The surface this nanobody covers is formed by an exposed β-strand and the helices beside it, and mixes aromatic side chains with charged ones. The target is a barstar (barnase inhibitor) domain-containing protein from Acetobacteraceae, and the sequence may be just one domain of it. Nothing here is measured in an experiment: structures and binding effects alike are computational predictions.

Target: MPLTLVVHDLDMPGTATSPDALRAFHDAIWELAPTHWHVSSCSVLLNTSVSPTYLRDVLVRALGRAGGTPGLMLVTRVSDNAAWCGLPAEGEQWLRATVE

Starting nanobody: QVQLQESGGGLVQAGGSLRLSCAASGSVSSNAEFGWYRQAPGKQRELLASITSDGRTDYADSVKDRFTISRDNAKNTVYLQINSLKPEDTAVYYCNSRDSTTGKPAKQYWGQGTQVTVSS

This is the structural model for those sequences.
Amino acid sequence: MPLTLVVHDLDMPGTATSPDALRAFHDAIWELAPTHWHVSSCSVLLNTSVSPTYLRDVLVRALGRAGGTPGLMLVTRVSDNAAWCGLPAEGEQWLRATVE
Amino acid sequence: QVQLQESGGGLVQAGGSLRLSCAASGSVSSNAEFGWYRQAPGKQRELLASITSDGRTDYADSVKDRFTISRDNAKNTVYLQINSLKPEDTAVYYCNSRDSTTGKPAKQYWGQGTQVTVSS
């Protein structure tokens, strides 16, 4: 199952994303990819077969139903040509099992 | 690992009430969110209610006025009070725990379920 990265601004300090909108976003992620990892407050890796376009549309729509909108959202596949550093051990193991 | 055990189900007449319990044991995260779901035969499992670690609740529209979720963090136990029961509420009721704490892979656990049967 492909790995997909979502980068967003929903949980930035000083951002006015409501708790309801943030919850709708997280609920949509659980529905689409129970296997996922919030690498940071503004990024999530999802193990999902849906396209990046479809994933973006579902996430934006879920936010909209709860009165929210992202300032930005980038959705892209993670390929076998990825590199990393500074990840916690559990996260690195998760990535190696998925990418390599 | 987290184990979830539901109890409190049974046979009840329409208009009656039950209190379901979900006892969580093991390495329960302080950030864990809990939810109650149900699944009737031949139907998809549906979310009924959820409660965050700080006590914020959310309900499906279909049960909003009849069901109440609560938690006792000292006992690691989550409750679902289900009132004014209808035959349509007949289902297996499941407890769920979710933890998507930033910095580690998300984890989800399910209980075995407890049967609620509402006779007309």
């Amino acid at each position: 199952m492909p790995l997909t990265l979502v980068v967003h601004d929903l949980d930035m300090p000083g951002t006015a994303t409501s708790p309801d909108a943030l919850r709708a976003f997280h609920d949509a992620i659980w529905e689409l990819a129970p296997t996922h990892w919030h690498v940071s407050s503004c990024s999530v890796l999802l193990n999902t077969s849906v396209s990046p376009t479809y994933l973006r549309d579902v996430l934006v729509r879920a936010l909209g139903r709860a009165g929210g909108t992202p300032g930005l959202m980038l959705v892209t596949r993670v390929s076998d040509n990825a590199a990393w550093c500074g990840l916690p051990a559990e996260g690195e193991q998760w990535l190696r099992a998925t990418v390599e | 690992q987290v184990q979830l055990q539901e109890s409190g189900g049974g046979l009840v007449q329409a208009g009656g009430s039950l209190r379901l319990s979900c006892a969580a044991s093991g390495s329960v995260s302080s950030n864990a969110e809990f939810g109650w779901y149900r699944q009737a035969p031949g139907k998809q499992r549906e979310l009924l209610a959820s409660i965050t670690s700080d006590g914020r609740t959310d309900y499906a529209d279909s049960v909003k006025d009849r069901f109440t979720i609560s938690r006792d963090n000292a006992k690691n136990t989550v409750y679902l009070q289900i009132n004014s029961l209808k035959p349509e509420d007949t289902a297996v009721y499941y407890c769920n725990s979710r933890d998507s704490t930033t910095g580690k892979p998300a984890k989800q656990y399910w209980g075995q379920g407890t049967q609620v049967t509402v006779s007309s």

Numbering is sequential along each chain, not by an antibody scheme. Every edit is to the binder, and each trial is compared with the baseline, the best design so far.

At the start, CDR3 meets the target's strand, with binder G103 and A106 making backbone hydrogen bonds to target H38 and H36. Binder R98, S100, A106 and Q108 gather around target W30, while binder P105 lies against target W37, E90, G91 and W94. Binder E33, R56 and K107 form salt bridges with target R23, D20 and E90, respectively.

Trial 1 combines D58Y in CDR2 with D99L, S100A and G103I in CDR3. The modelled interaction gets stronger, and this becomes the baseline. Y58 rests against target R23, where the aspartate had no lasting contact. L99, like its predecessor, only grazes target W30, and A100 touches that ring less than the serine did. Position 103 trades its backbone bonds to target W37 and H38 for one to G91, and binder T102 takes over the bond to W37. Binder R98 gains a salt bridge with target D27, and binder E33 no longer sits near that like charge. The trial cannot apportion credit among the edits.

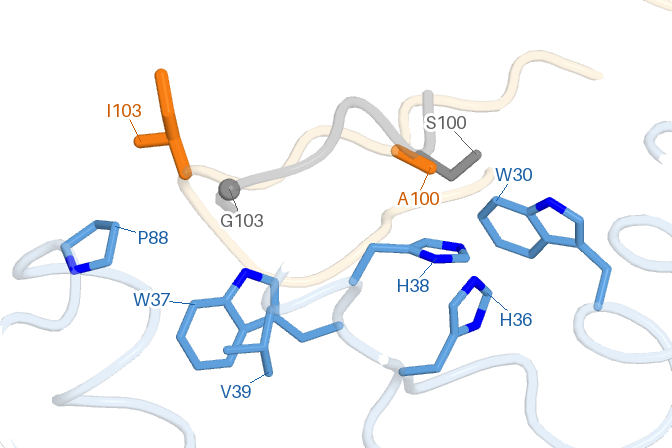
G103I and S100A near target W30, W37, H38 and P88, with old side chains gray, new ones orange and target residues blue. Each close-up shows one of several predicted models, with close polar atoms joined by dashes; the description keeps to bonds found in a majority of the models.

Trial 2 makes P105L in CDR3, which scores far below the baseline and is dropped. The proline lay against target W37 and W94; with leucine, the binder cannot be placed reliably. Proline's compact ring probably both fits between the tryptophans and holds the loop in shape.

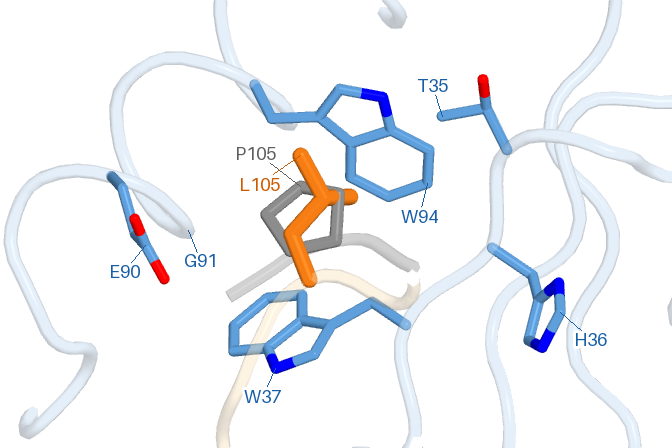
P105L with target W37, E90, G91 and W94.

Trial 3, F34Y in CDR1, is predicted to be neutral, so F34 stays. Neither ring keeps contact with the target, which plausibly leaves the added hydroxyl nothing to contribute.

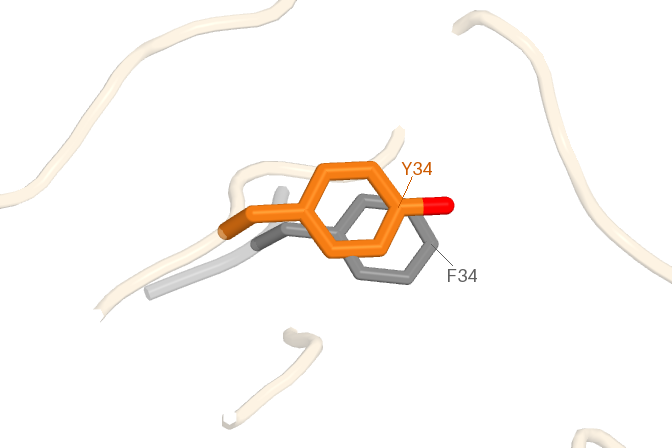
F34Y, with no target residue close enough to draw.

Trial 4 changes CDR3 with R98W, L99I, P105N and K107F. The result is a much poorer predicted binder and is discarded. No dependable pose emerges. Tryptophan cannot replace the salt bridge from R98 to target D27, and the proline ring against target W37 and W94 is gone, while L99 and K107 had only brushed target W30. The first two losses are likelier causes, though neither is isolated.

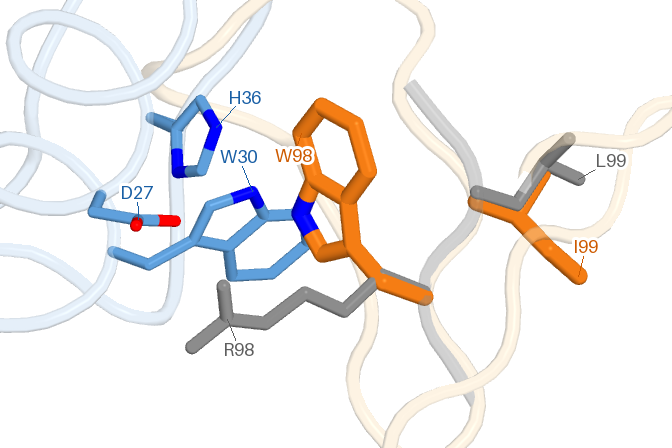
R98W and L99I, laid onto the earlier design's pose, with target D27, W30 and H36.

Trial 5 applies Y58D, A100S, T102V and K104Q. The modelled interaction weakens, and the baseline stands. S100 hydrogen-bonds to target H36 and H38, V102 keeps the backbone bond to target W37, and Q104 touches target E90 as the lysine did. However, position 58 loses target R23, binder R98 loses target D27, and binder I103 loses its bond to target G91. The new hydrogen bonds apparently do not compensate.

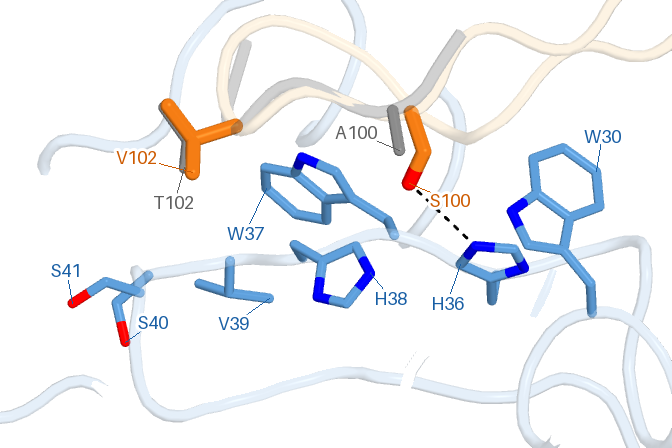
T102V and A100S beside target W30 and the strand from H36 to S40.

In trial 6, R98Y is predicted to be strongly deleterious and is rejected. Arginine paired with target D27 while lying against W30; the tyrosine variant has no trustworthy placement. An aromatic ring might suit the tryptophan, but it lacks the positive charge that the aspartate appears to call for.

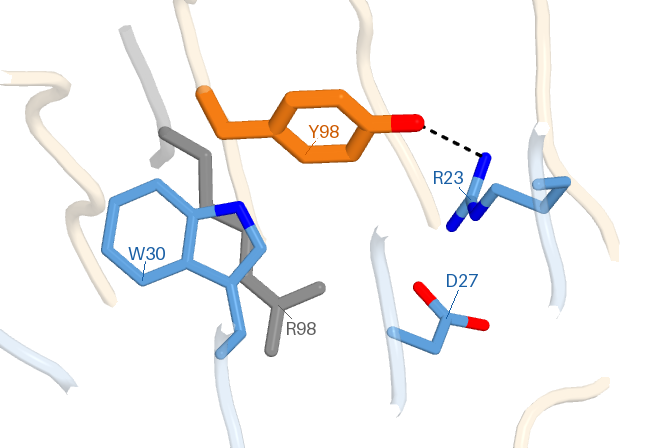
R98Y with target R23, D27 and W30.

Trial 7 makes E33D in CDR1, which scores above the baseline and replaces it. In this pose, neither acid holds a contact with the target. The only new contact is elsewhere, between binder R56 and target P19. Shortening the side chain may let CDR2 settle differently, but the contacts offer no direct explanation.

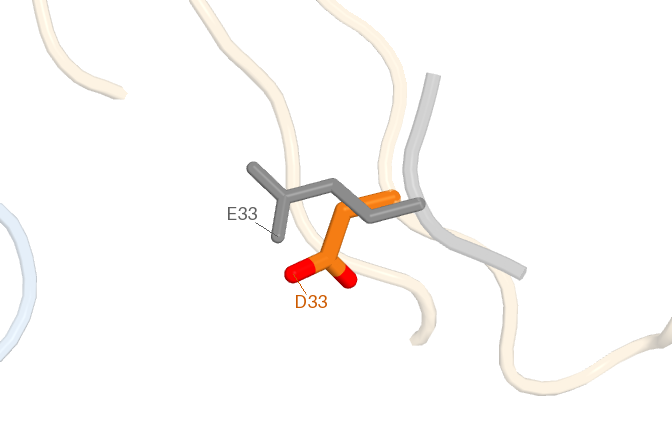
E33D, with no target residue near enough to show.

Trial 8 repeats F34Y, now alongside D33. The modelled interaction is essentially unchanged, and F34 is retained. Again, neither ring engages the target.

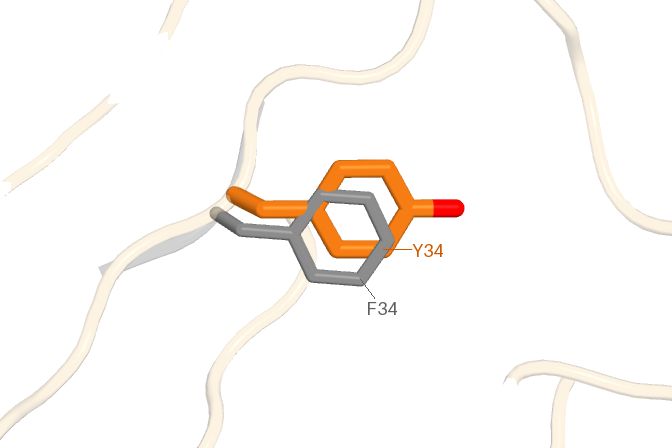
F34Y, with no target residue within drawing range.

Trial 9, T102A in CDR3, gives a poorer predicted binder and is not kept. The backbone bond to target W37 survives, but the threonine's contacts with target V39 and S40 disappear. Alanine seems too small to cover this stretch of strand.

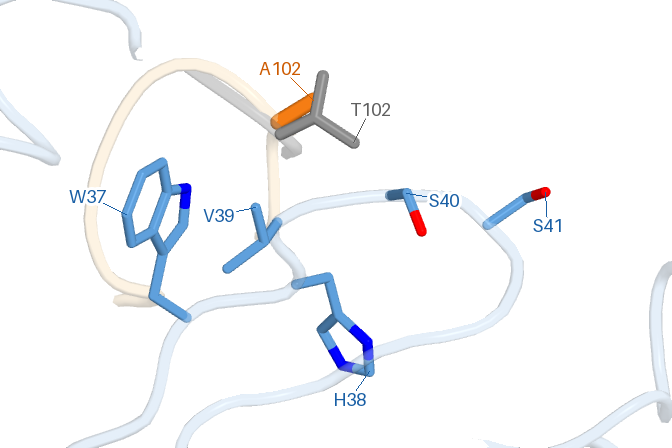
T102A along target W37, H38, V39 and S40.

Trial 10 joins S50R in CDR2 to R98K, L99F and T102S. It scores far below the baseline and is set aside. The pose becomes too uncertain to read. S50 lay just within reach of target R23, so arginine there could bring like charges together. Lysine at 98 keeps the charge but lacks the flat guanidinium group, serine at 102 loses a methyl, and phenylalanine adds bulk at 99. Any of these could contribute.

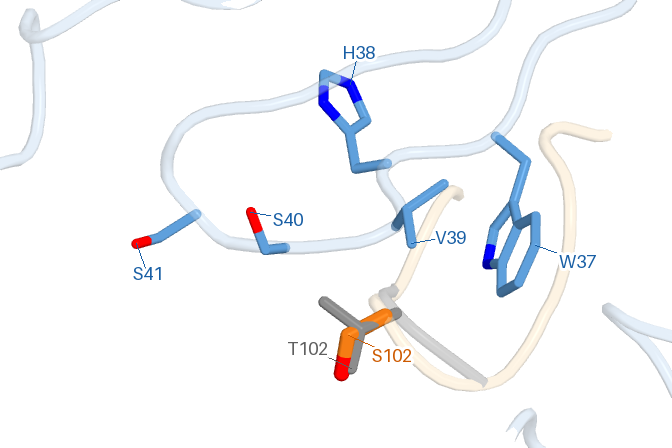
T102S beside target W37, H38, V39 and S40.

Trial 11 tests Y58D alone. The edit is predicted to be deleterious, so the tyrosine stays. Its contact with target R23 vanishes, and the aspartate forms no salt bridge in its place. Binder R56 also leaves target P19, and binder I103 loses its bond to target G91, though binder T102 gains target H38. This isolates one edit from trial 1 and suggests that R23 is better met here by a broad ring than by a short acid.

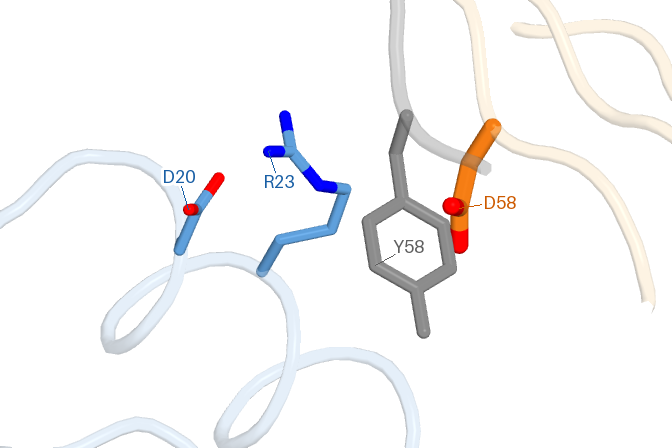
Y58D with target D20 and R23.

Trial 12 introduces R56L, R98Y, T102Y and P105D. The modelled interaction becomes much weaker, and none is carried forward. The original residues met target P19, D27 and W30, the strand, and W37 and W94, respectively; the variant finds no convincing pose. R98Y alone was already very costly, and aspartate at 105 would put a charge between tryptophans and near target E90. Little can be concluded about the other two edits.

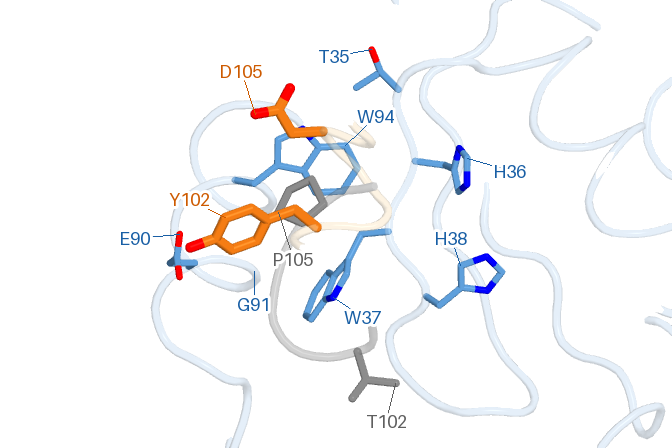
T102Y and P105D, laid onto the earlier design's pose, with target W37, H38, E90 and W94.

With Q108G, near the end of CDR3, trial 13 yields a far poorer predicted binder, and the baseline holds. Glutamine leaned on target W30, and without it the complex is not modelled with confidence. Glycine removes that side chain and frees the backbone, so both lost packing and a looser loop may matter.

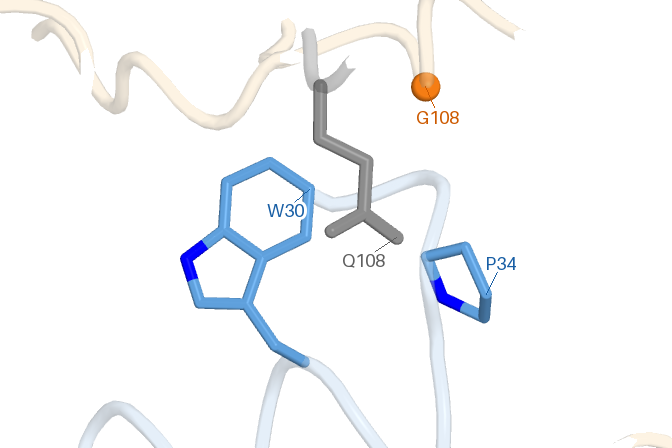
Q108G with target W30 and P34.

Trial 14 makes K104T in CDR3. It is predicted to be beneficial and becomes the baseline. The lysine touched target E90 without forming a salt bridge, whereas threonine hydrogen-bonds to it. Binder K107 now forms a salt bridge with E90, and binder P105 extends its contacts to target E90 and G91. Binder T102 gives up target V39, and binder I103 its bond to G91. A short hydroxyl side chain seems to seat the loop better around the glutamate, despite the lost positive charge.

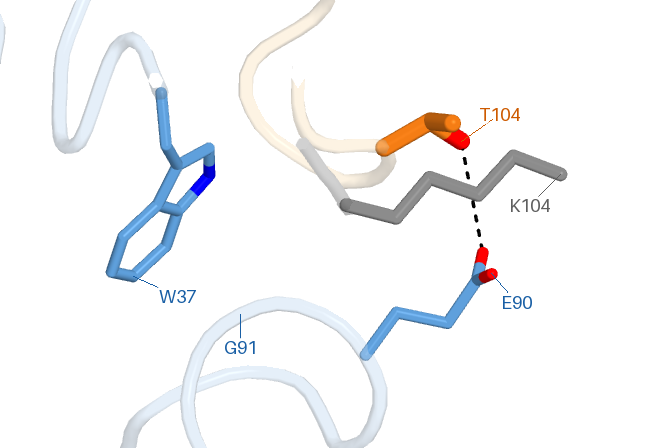
K104T with target W37, E90 and G91.

Trial 15, P105N, scores far below the baseline and is abandoned. Proline was nestled among target W37, E90, G91 and W94, and the asparagine variant has no reliable pose. A polar amide likely offers neither the ring's nonpolar surface nor its backbone restraint.

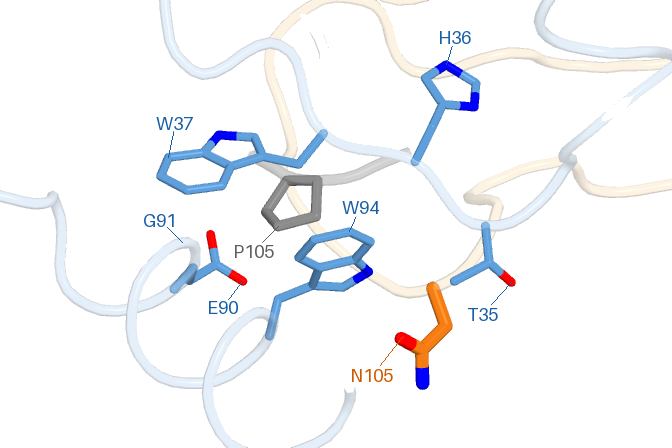
P105N, laid onto the earlier design's pose, with target W37, E90, G91 and W94.

Trial 16 brings together L99F, T101D, I103A and P105A. The modelled interaction gets weaker, and the edits are dropped. F99 loses the faint touch on target W30, and D101 remains marginal to the strand. A103 exchanges isoleucine's contact with target P88 for a backbone bond to G91, while A105 retains only target W94. Binder T104 and K107 lose their polar bonds to target E90, although T104 gains a backbone bond to target W37 and binder T102 regains target V39. Thinner packing at 103 and 105 may be responsible.

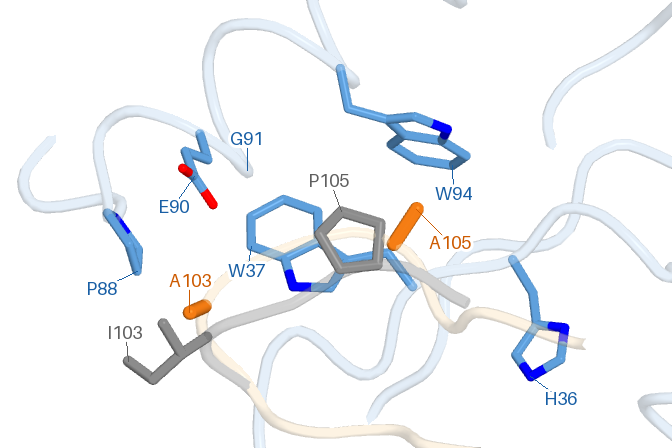
P105A and I103A with target W37, P88, E90 and W94.

Trial 17 combines S30P in CDR1 with Y58D, L99Y and I103G. The set is predicted to be strongly deleterious and is not adopted. Position 30 stays off the target, and 99 still just skims target W30. D58 and G103 keep only traces of the contacts with target R23 and P88. Binder R98 loses target D27, and binder R56 comes close to the like charge of target R23. Y58D is known to lower the prediction, but the others' shares are unresolved.

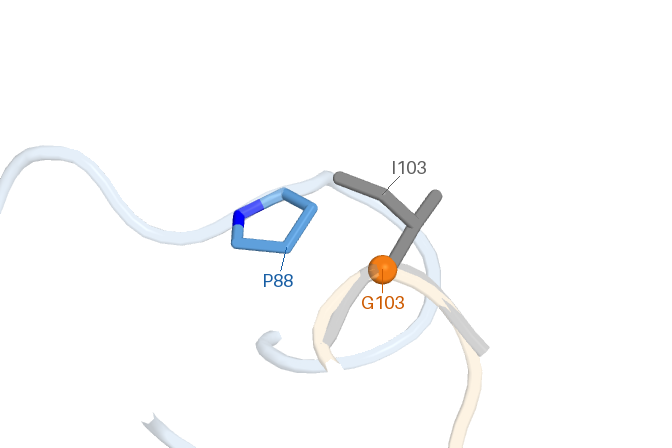
I103G beside target P88.

Trial 18 makes P105A alone. It is a much poorer predicted binder, so the proline remains. Alanine touches only target W94, losing W37, E90 and G91. Binder I103 regains its bond to target G91, but binder T104 and K107 both lose their bonds to E90, suggesting that proline positions its neighbours. The contacts do not settle why the drop exceeds that of trial 16, which included the same edit.

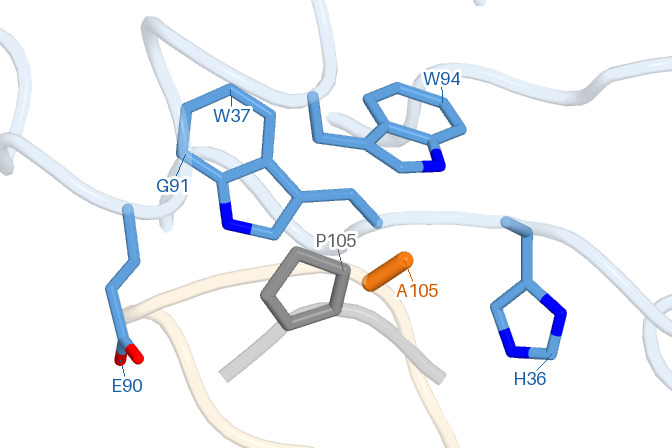
P105A with target W37, E90, G91 and W94.

The best design overall comes from trial 14 and carries E33D, D58Y, D99L, S100A, G103I and K104T. It is a far better predicted binder than the start, with a confidently modelled interface.

Final nanobody: QVQLQESGGGLVQAGGSLRLSCAASGSVSSNADFGWYRQAPGKQRELLASITSDGRTYYADSVKDRFTISRDNAKNTVYLQINSLKPEDTAVYYCNSRLATTITPAKQYWGQGTQVTVSS

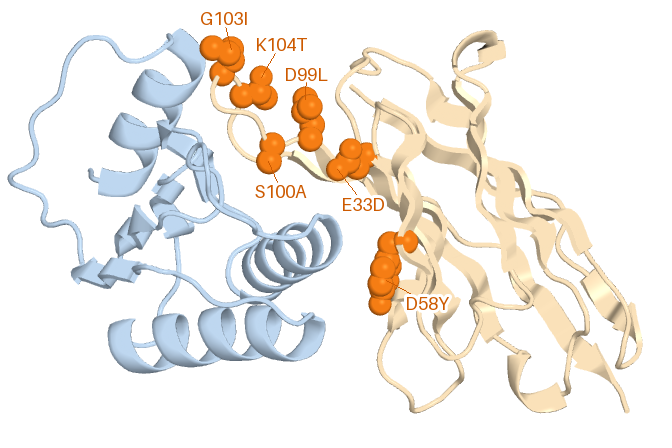
The whole final complex, with the target pale blue, the binder pale orange and side chains that differ from the start as orange spheres.

For this target, the predictions favor a CDR3 that hydrogen-bonds to the exposed strand through the backbone of binder T102 and A106, with side chains fitted to either side. They favor proline at binder 105, against target W37 and W94; arginine at 98, spanning target D27 and W30; and glutamine at 108, also on W30. Threonine suits 102, where it covers the strand, and 104, where it joins binder K107 in engaging target E90. In CDR2, an aromatic ring at 58 suits target R23, with binder R56 resting on target P19. Aspartate is preferred to glutamate at 33 for unclear reasons, and isoleucine at 103 contacts target P88 but is never tested alone.

The predictions argue against leucine, asparagine or alanine at binder 105, tyrosine at 98, glycine at 108, alanine at 102 and aspartate at 58. Nor do they reward charge matching for its own sake: at 58 and 104, a neutral side chain that makes a well-placed contact does better than a complementary charge that forms no salt bridge.